The starting design is an antibody Fv modelled against a largely helical acyl carrier protein from Acidimicrobiales. Structures and changes in binding are all computational predictions, unconfirmed by measurement. Numbering is sequential along each chain.

Target: MTTPTATRQDIVDTVYEACVEILQADRSTLSETTAFAADLEADSLALVEIVMVLEERFDLRIPEEDLDGVDTIGAAADLVSERLAAAA

Starting design: VH: QVQLVQSGPEVKKPGASVKVSCKASGYFSRFYYISWVRQAPGQGLEWLGWIDPYDGGTNYAQKFQGRVTMTTDTSTSTASMELRSLRSDDTAVYYCARGAALRSRSGYSRYINIFHPWGQGTLVTVSS VL: DIQMTQSPVSLSASVGDRVTITCRASQSISDKLNWYQQKPGRAPKLLIYYASRLLTGGPSRFSGRGSETEFSLTISSLQPEDFATYYCQQSESLPVTFGQGTKLEIK

Structure prediction before any mutation:
């Protein structure tokens, strides 16, 4: 018996929503290349909060050391996609 | 980033009450509480308590039990703290701050009791 | 309640100096100690969380160390904007408690 898995676009959309909620980002300006720190002025605690949205939504645990190099919305979506594929 | 903007300064007489408000620029996060911390002139920082904006749950420091009430209004993204039966030693700057807990619904926590960001502060002066 | 004791209470130093401020907890708090900087007339600002984690965008000249009951904040080369009061604060248990502060003044 298989459970439906989130598409990568579902994951990207969740990251967009988290950025709007947590960082008050303008949804119309977001793309996968948007950088959390450089473009959205996110600090390290804001990034942890975004990651916790993703963990809760997709039932994951993401160690903080795995966030090294996760600088953009697309990179965050890639990380979550990779973790979901490994758990399947 | 979320910003916290507090109501203006207050001057009160002993025995009165004061209500300080704290408006968030966005939604209240389910991963954070709103805490209240005060600082008497020339003194250090003293925690009064926190409120969970999602369910209204509160935790007050024992020193303020019975005198403080914290509330939130999610439709306006505003937290409020009311301190009753004011005394002259309640004269202080009162801060709201986000950061009681980063905790998922499954109870997984990363960081708790970290205050970031802070409101600009509200001076409450109690004098006769 | 967990009591937090900072030393020194005040410190005079020159631009370019290396300074260290210490914070002692009355019982173990693991690594759950935070440092705040406060300038006159302003709200405290989070600098370091959980002993050693510098908030993103903070100056790299600030570092934190310690665990259990003894912690320190080090500024490797003082800048003019670093003259402020510094508070430690424990995250282990309620009620939340702060150190009494260390005022860092220009010499």
């Amino acid at each position: 018996m298989t459970t439906p898995t989130a598409t990568r676009q579902d994951i990207v959309d969740t990251v967009y929503e988290a950025c709007v909620e947590i960082l008050q980002a303008d949804r119309s300006t977001l793309s996968e290349t948007t950088a959390f720190a450089a473009d959205l002025e996110a600090d390290s605690l804001a990034l942890v909060e975004i990651v916790m949205v993703l963990e809760e939504r997709f039932d994951l645990r993401i160690p903080e050391e795995d966030l090294d190099g996760v600088d953009t919305i697309g990179a965050a979506a890639d990380l979550v996609s990779e973790r979901l594929a490994a758990a399947a | 980033q979320v910003q916290l903007v507090q109501s203006g300064p207050e001057v009160k007489k002993p025995g009165a009450s004061v209500k300080v408000s704290c408006k968030a620029s966005g939604y209240f996060s389910r991963f954070y509480y709103i805490s209240w911390v005060r600082q008497a002139p020339g003194q250090g920082l003293e925690w009064l308590g926190w409120i969970d904006p999602y369910d209204g749950g509160t935790n007050y420091a024992q020193k303020f039990q019975g005198r403080v009430t914290m509330t939130t209004d999610t439709s306006t993204s505003t937290a409020s703290m009311e301190l009753r039966s004011l005394r002259s030693d309640d004269t202080a700057v009162y801060y709201c701050a986000r950061g009681a807990a980063l905790r998922s619904r499954s109870g997984y926590s990363r960081y708790i009791n970290i205050f970031h960001p802070w409101g600009q502060g509200t001076l409450v002066t109690v004098s006769s | 309640d967990i009591q937090m004791t900072q030393s020194p209470v005040s410190l005079s130093a020159s631009v370019g100096d290396r300074v260290t401020i210490t914070c002692r907890a009355s019982q173990s708090i693991s690594d759950k100690l935070n440092w705040y900087q406060q300038k006159p007339g302003r709200a405290p600002k989070l600098l370091i969380y959980y002993a050693s984690r510098l908030l993103t965008g903070g100056p790299s000249r600030f570092s934190g160390r310690g665990s259990e009951t003894e912690f320190s904040l080090t500024i490797s080369s003082l800048q003019p904007e670093d003259f402020a009061t510094y508070y430690c604060q424990q995250s282990e248990s309620l009620p939340v408690t702060f150190g009494q502060g260390t005022k860092l003044e220009i010499k």

Heavy-chain CDR-H1 and CDR-H3 cover target V48, M52 and V53 and bring arginines to nearby E49, E55 and E56. Light-chain CDR-L2 and framework Y49 meet target D43, S44, L45 and E64. Each mutant is compared with the template, the best design up to that point.

The first mutant combines heavy-chain Y27R and Y108G. Y27 rests against target E21, and Y108 against target R61. It would seem that the pair raises predicted affinity, and it becomes the template. R27 only grazes target Q24, and G108 has no stable contact. The pose shifts, bringing heavy-chain S29 to target E21 and moving the salt bridge of heavy-chain R30 from target E56 to E17. This new seating may explain the gain, though neither change is isolated.

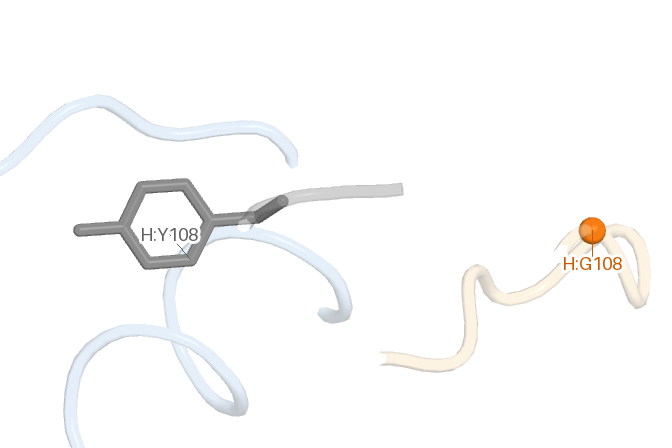
Heavy-chain Y108G, with the old binder overlaid on the new pose and no target residue close enough to draw; close-ups show old side chains in gray, new ones in orange and target residues in blue. In every panel, a dashed line is a polar contact in that particular model; the text follows the consensus of the predictions, so the two can differ.

Heavy-chain R27Y restores tyrosine where arginine grazes target Q24, while heavy-chain I112T replaces a residue lying against target M52. This variant's affinity is estimated to be far lower than the template's. Y27 forms a backbone hydrogen bond to Q24, but T112 has no lasting contact, and heavy-chain R30 loses its bonds to target E17 and E21. Smaller, polar threonine probably covers methionine poorly, although the reversion may also contribute.

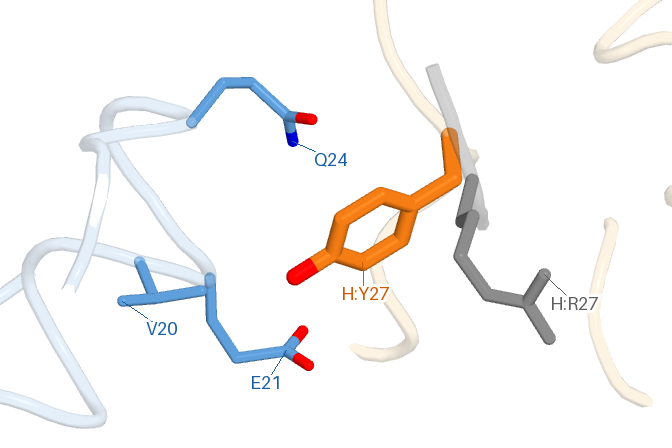
Heavy-chain R27Y with target V20, E21 and Q24.

Heavy-chain A100D and L102M alter two CDR-H3 residues: A100 touches target E49, and L102 touches target M52, V53 and E56. In their presence, predicted binding appears greatly diminished. No reliable pose emerges, so new contacts cannot be assigned. Aspartate beside E49 would bring like charges together, a plausible cost that cannot be separated from that of the methionine.

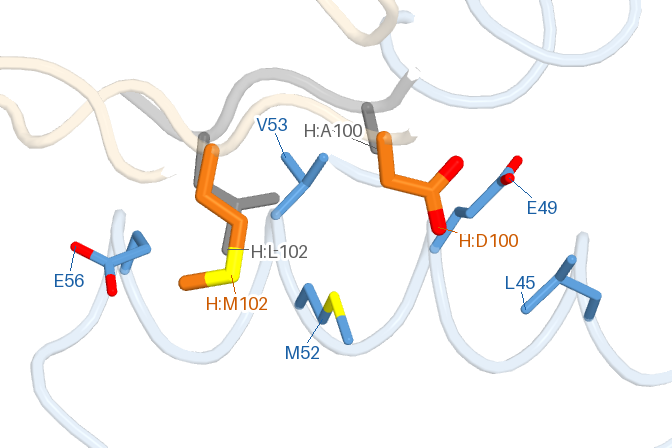
Heavy-chain L102M and A100D with target L45, E49, M52, V53 and E56.

Heavy-chain S29K replaces a serine hydrogen-bonded to the side chain and backbone of target E21. It comes with heavy-chain R105T, where arginine bonds to the backbone of target R57 and touches target F58. When both enter the template, predicted binding declines sharply. The complex has no dependable arrangement. Lysine may be too long to reproduce the serine's bonds, and branched threonine may suit the CDR-H3 loop poorly.

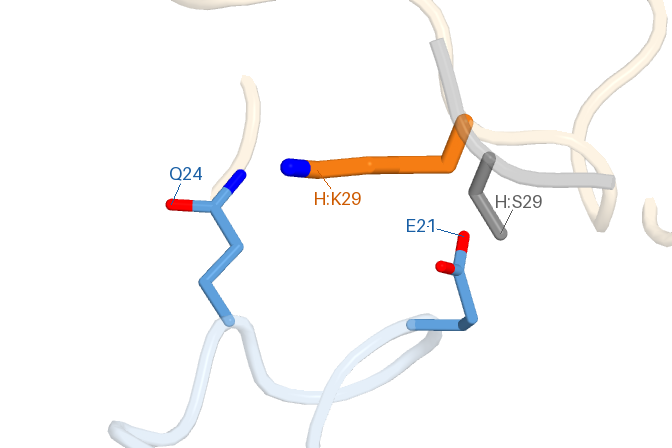
Heavy-chain S29K with target E21 and Q24.

Heavy-chain R103I is paired with light-chain Y49V. R103 only brushes target E56 and R57, whereas Y49 hydrogen-bonds to target S44 and covers target L45. Were the binder to take on both, the expected result would be a large loss of binding. The pose becomes uncertain. Losing the aromatic ring over L45 is a plausible cause, though R103 could matter beyond its few contacts.

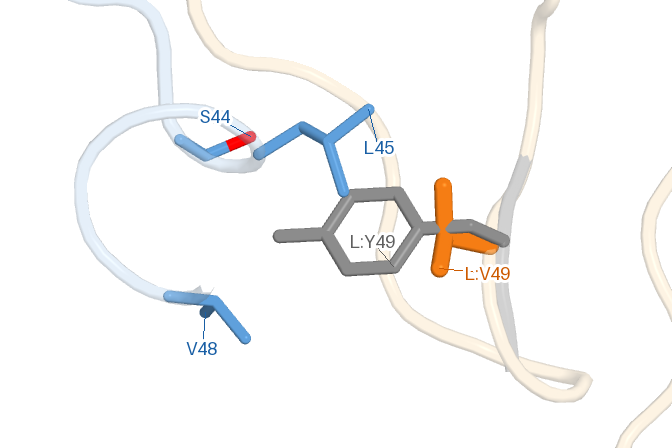
Light-chain Y49V, overlaid on the template's pose, with target S44, L45 and V48.

Heavy-chain L102K alone replaces the leucine against target M52, V53 and E56. The sequence containing it is predicted to bind much more loosely. K102 scarcely reaches M52, the pose shifts, and heavy-chain S29 and R30 lose bonds to target E21. Despite the nearby glutamate, this site seems to favor a nonpolar side chain, presumably because burying a charge against methionine and valine is costly.

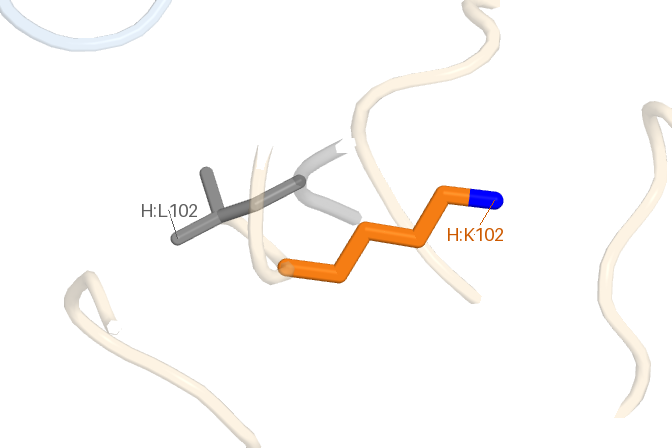
Heavy-chain L102K, with the old binder overlaid on the new pose and no target residue near enough to draw.

Heavy-chain A100F enlarges the alanine that touches target E49. It would seem that this leaves predicted affinity higher, and the change is carried forward. F100 reaches target I22 and M52 as well as E49, and heavy-chain R27 gains a salt bridge to target E21. The ring probably fills nonpolar space that alanine leaves empty, without the repulsion an aspartate would bring.

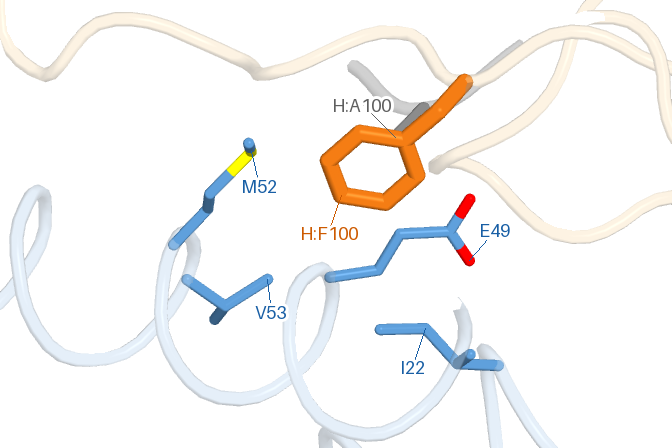
Heavy-chain A100F with target I22, E49, M52 and V53.

Heavy-chain R105G accompanies light-chain Y49W. R105 now makes backbone hydrogen bonds with target E56 and salt bridges with E56 and D59, while Y49 lies against target L45. The variant's affinity is estimated to be far below the template's. G105 has no persistent contact. W49 reaches target L45 and V48, but light-chain R53 and L55 lose packing contacts. Glycine may loosen the loop, and tryptophan may crowd its neighbors.

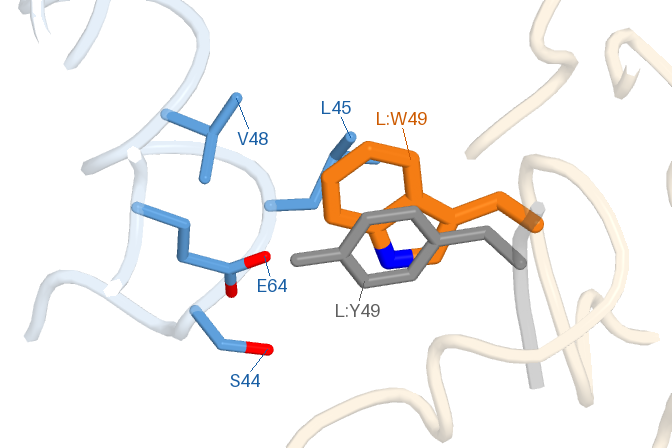
Light-chain Y49W with target S44, L45, V48 and E64.

Heavy-chain L102G removes a side chain touching target M52 and E56, and light-chain L55W enlarges one touching target D43 and L45. With both present, predicted binding appears diminished. G102 only skims E56, while W55 contacts L45 and V48. The pose shifts, and heavy-chain R27 and S29 lose bonds to target E21. Lost nonpolar cover at position 102 is again a likely cost, although the tryptophan's share is unknown.

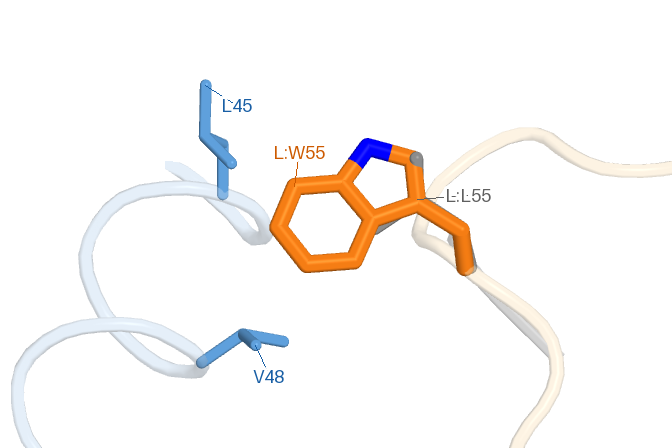
Light-chain L55W, with the old binder overlaid on the new pose, and target L45 and V48.

Heavy-chain I114M changes a residue against target L45, and light-chain R53F replaces an arginine salt-bridged to target E64. When these enter the template, predicted binding declines. M114 and F53 touch the same partners, but phenylalanine cannot pair with a carboxylate. That missing salt bridge is the simplest explanation, though heavy-chain R27 also loses its bridge to target E21.

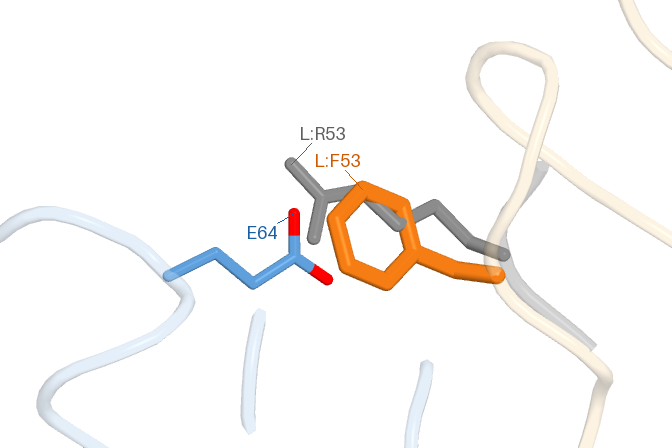
Light-chain R53F with target E64.

Heavy-chain F31Y and Y32V are adjacent in CDR-H1. F31 contacts target E21, I22 and V53, whereas Y32 only brushes target Q24. Were the binder to adopt both, the expected result would be improved binding, so this mutant becomes the template. Y31 keeps the same partners, V32 has no stable contact, and light-chain Y49 gains a hydrogen bond to target E64. These small differences do not clearly explain the gain.

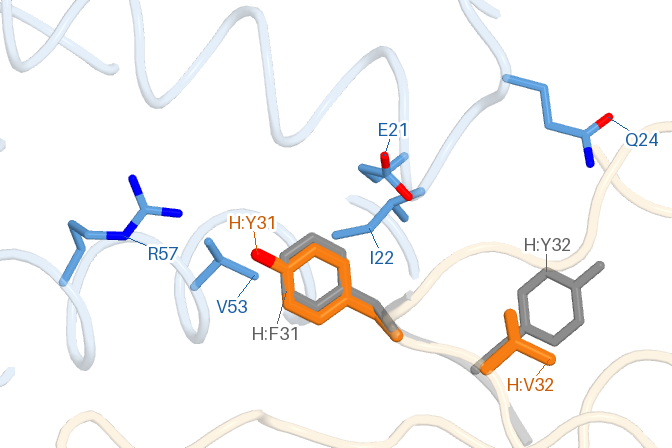
Heavy-chain F31Y and Y32V with target E21, I22, Q24, V53 and R57.

Heavy-chain R105K is combined with light-chain Y49R. R105 bonds through its backbone to target E56 and pairs with target D59; Y49 covers target L45 and bonds to target E64. The sequence containing both is predicted to bind far more loosely. No trustworthy pose is found. Lysine preserves the charge at position 105, so suspicion falls more on placing charged arginine over L45, though the two are not tested separately.

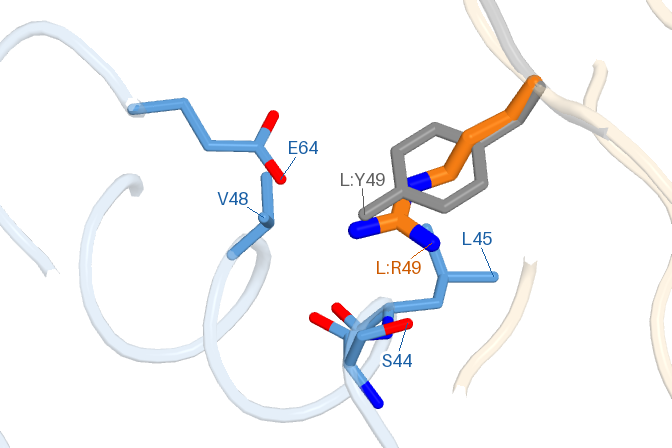
Light-chain Y49R, overlaid on the template's pose, with target S44, L45, V48 and E64.

Heavy-chain R105Q alone changes that same arginine beside target E56 and D59. It would seem to leave predicted affinity about where it was, and the template is unchanged. Q105 lacks the salt bridge but keeps the backbone bond to E56 and hydrogen-bonds to the backbones of target E56 and R57. Positive charge thus appears dispensable here, and the losses in earlier mutants at this position may owe much to their accompanying changes.

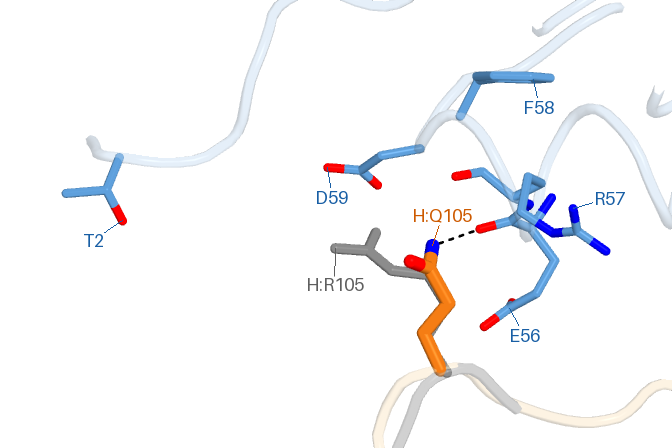
Heavy-chain R105Q with target T2, E56, R57, F58 and D59.

Heavy-chain R103D and S104D replace two residues that only lightly touch target E56. This variant's affinity is estimated to be much lower than the template's. D103 has no steady partner, and D104 just reaches target R61. The pose shifts, and heavy-chain S29 loses its bonds to target E21. Two added carboxylates probably repel the acidic surface around E56.

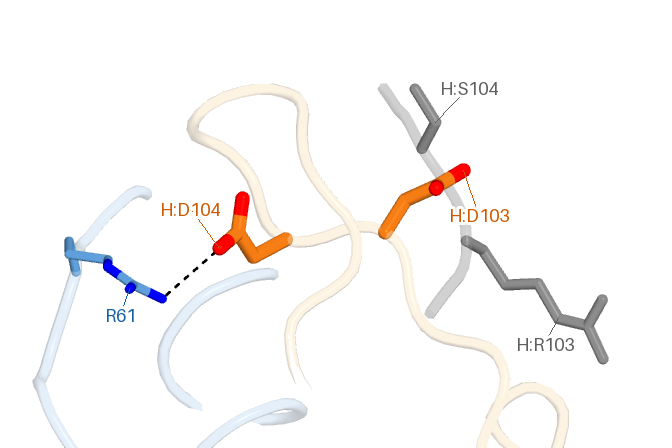
Heavy-chain R103D and S104D, with the old binder overlaid on the new pose, and target R61.

Heavy-chain S29T adds a methyl group to the serine bonded to target E21, and light-chain L55I reshapes the leucine against target D43 and L45. In their presence, predicted binding appears diminished. T29 keeps the bond to the E21 backbone but not to its side chain, and I55 retains only D43. Branching near the backbone may spoil the fit at either site.

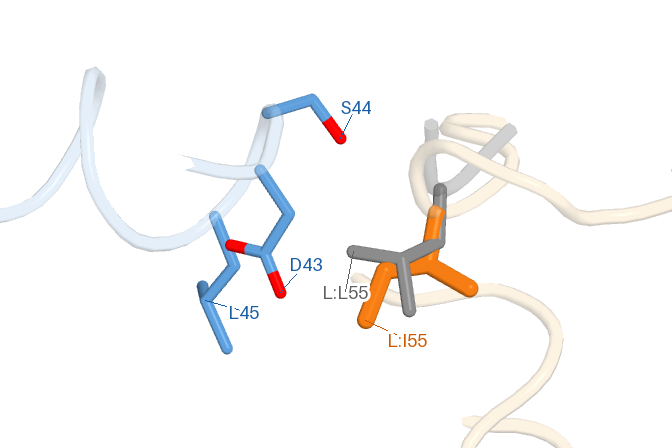
Light-chain L55I with target D43, S44 and L45.

Heavy-chain R30F comes with light-chain Y49F. R30 pairs with target E17 and contacts target E21, but lies near the like charge of target R57. Y49 touches target L45 and bonds to target E64. When both are introduced, predicted binding improves, and both are carried forward. F30 keeps the E21 contacts, and F49 lies against target S44, L45 and V48. Heavy-chain Y31 gains a hydrogen bond to target R57, and heavy-chain S104 gains one to target E56. Relief of repulsion and better nonpolar packing may each outweigh the lost polar contacts.

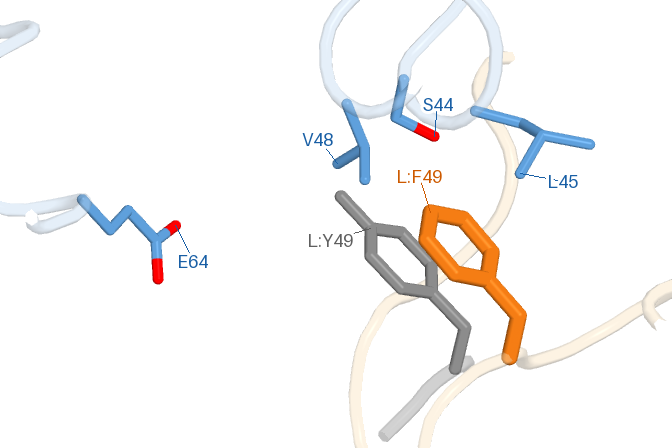
Light-chain Y49F with target S44, L45, V48 and E64.

Heavy-chain G26Q changes a glycine grazing target Q24. It is paired with light-chain T56Y, where threonine touches target D43 and makes several hydrogen bonds with target S44. Were the binder to take on both, a loss of binding would be expected. Q26 rests against Q24, and Y56 touches target D43, S44 and L47 but keeps only its backbone bond to S44. The added bulk probably fails to repay the lost hydrogen bonds.

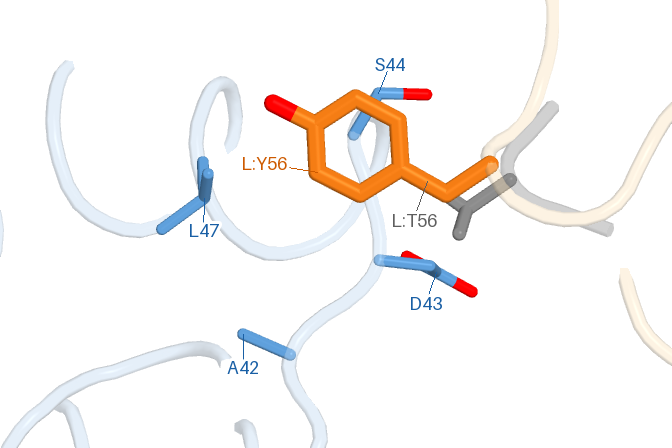
Light-chain T56Y with target A42, D43, S44 and L47.

Heavy-chain R27I replaces the arginine salt-bridged to target E21. The sequence containing it is predicted to bind about as tightly as the template, which is retained. I27 only brushes target Q24, suggesting that this salt bridge contributes little overall.

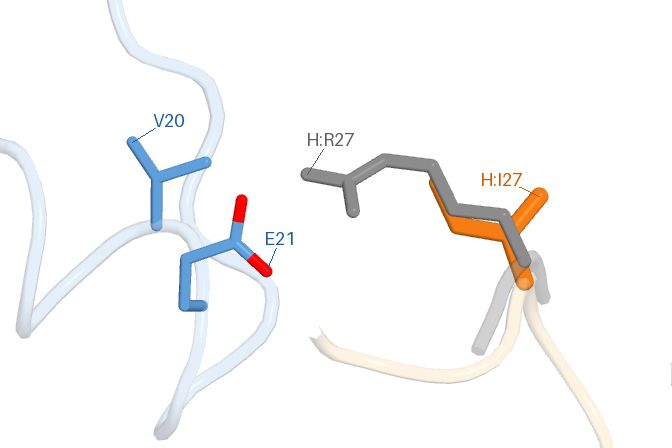
Heavy-chain R27I with target V20 and E21.

The best design carries heavy-chain Y27R, R30F, F31Y, Y32V, A100F and Y108G with light-chain Y49F. It is predicted to bind far better than the starting design, with a confidently modelled interface.

Final design: VH: QVQLVQSGPEVKKPGASVKVSCKASGRFSFYVYISWVRQAPGQGLEWLGWIDPYDGGTNYAQKFQGRVTMTTDTSTSTASMELRSLRSDDTAVYYCARGFALRSRSGGSRYINIFHPWGQGTLVTVSS VL: DIQMTQSPVSLSASVGDRVTITCRASQSISDKLNWYQQKPGRAPKLLIFYASRLLTGGPSRFSGRGSETEFSLTISSLQPEDFATYYCQQSESLPVTFGQGTKLEIK

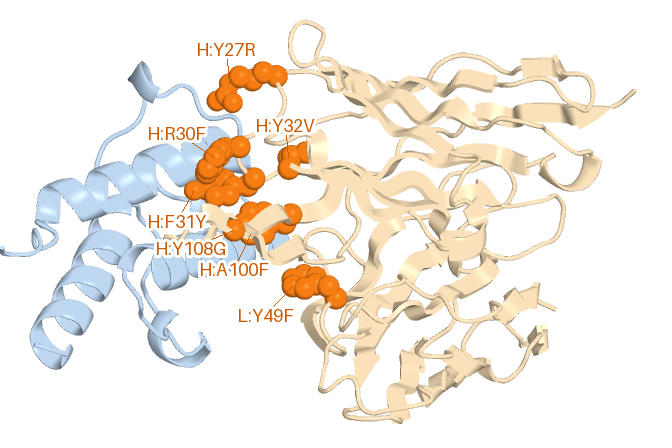
The final complex, with the target in pale blue, the binder in pale orange and side chains that differ from the start as orange spheres.

The predictions favor nonpolar cover over target I22, L45, V48, M52 and V53. The clearest evidence is for phenylalanine at heavy-chain 100 and leucine at heavy-chain 102, both tested by single changes. Paired changes support an aromatic ring at heavy-chain 31, isoleucine at heavy-chain 112, phenylalanine at heavy-chain 30 and light-chain 49, and leucine at light-chain 55.

Around this core, they favor small hydroxyl side chains: heavy-chain S29 at target E21 and light-chain T56 at target S44. Salt bridges from heavy-chain R98 to target E49 and from light-chain R53 to target E64 persist in the final model, although R98 is never varied. Charge appears optional at heavy-chain 27 and 105, which tolerate isoleucine and glutamine respectively. The predictions argue against aspartates near target E49 and E56, positive charges over the nonpolar patch, and added bulk that displaces close hydrogen bonds.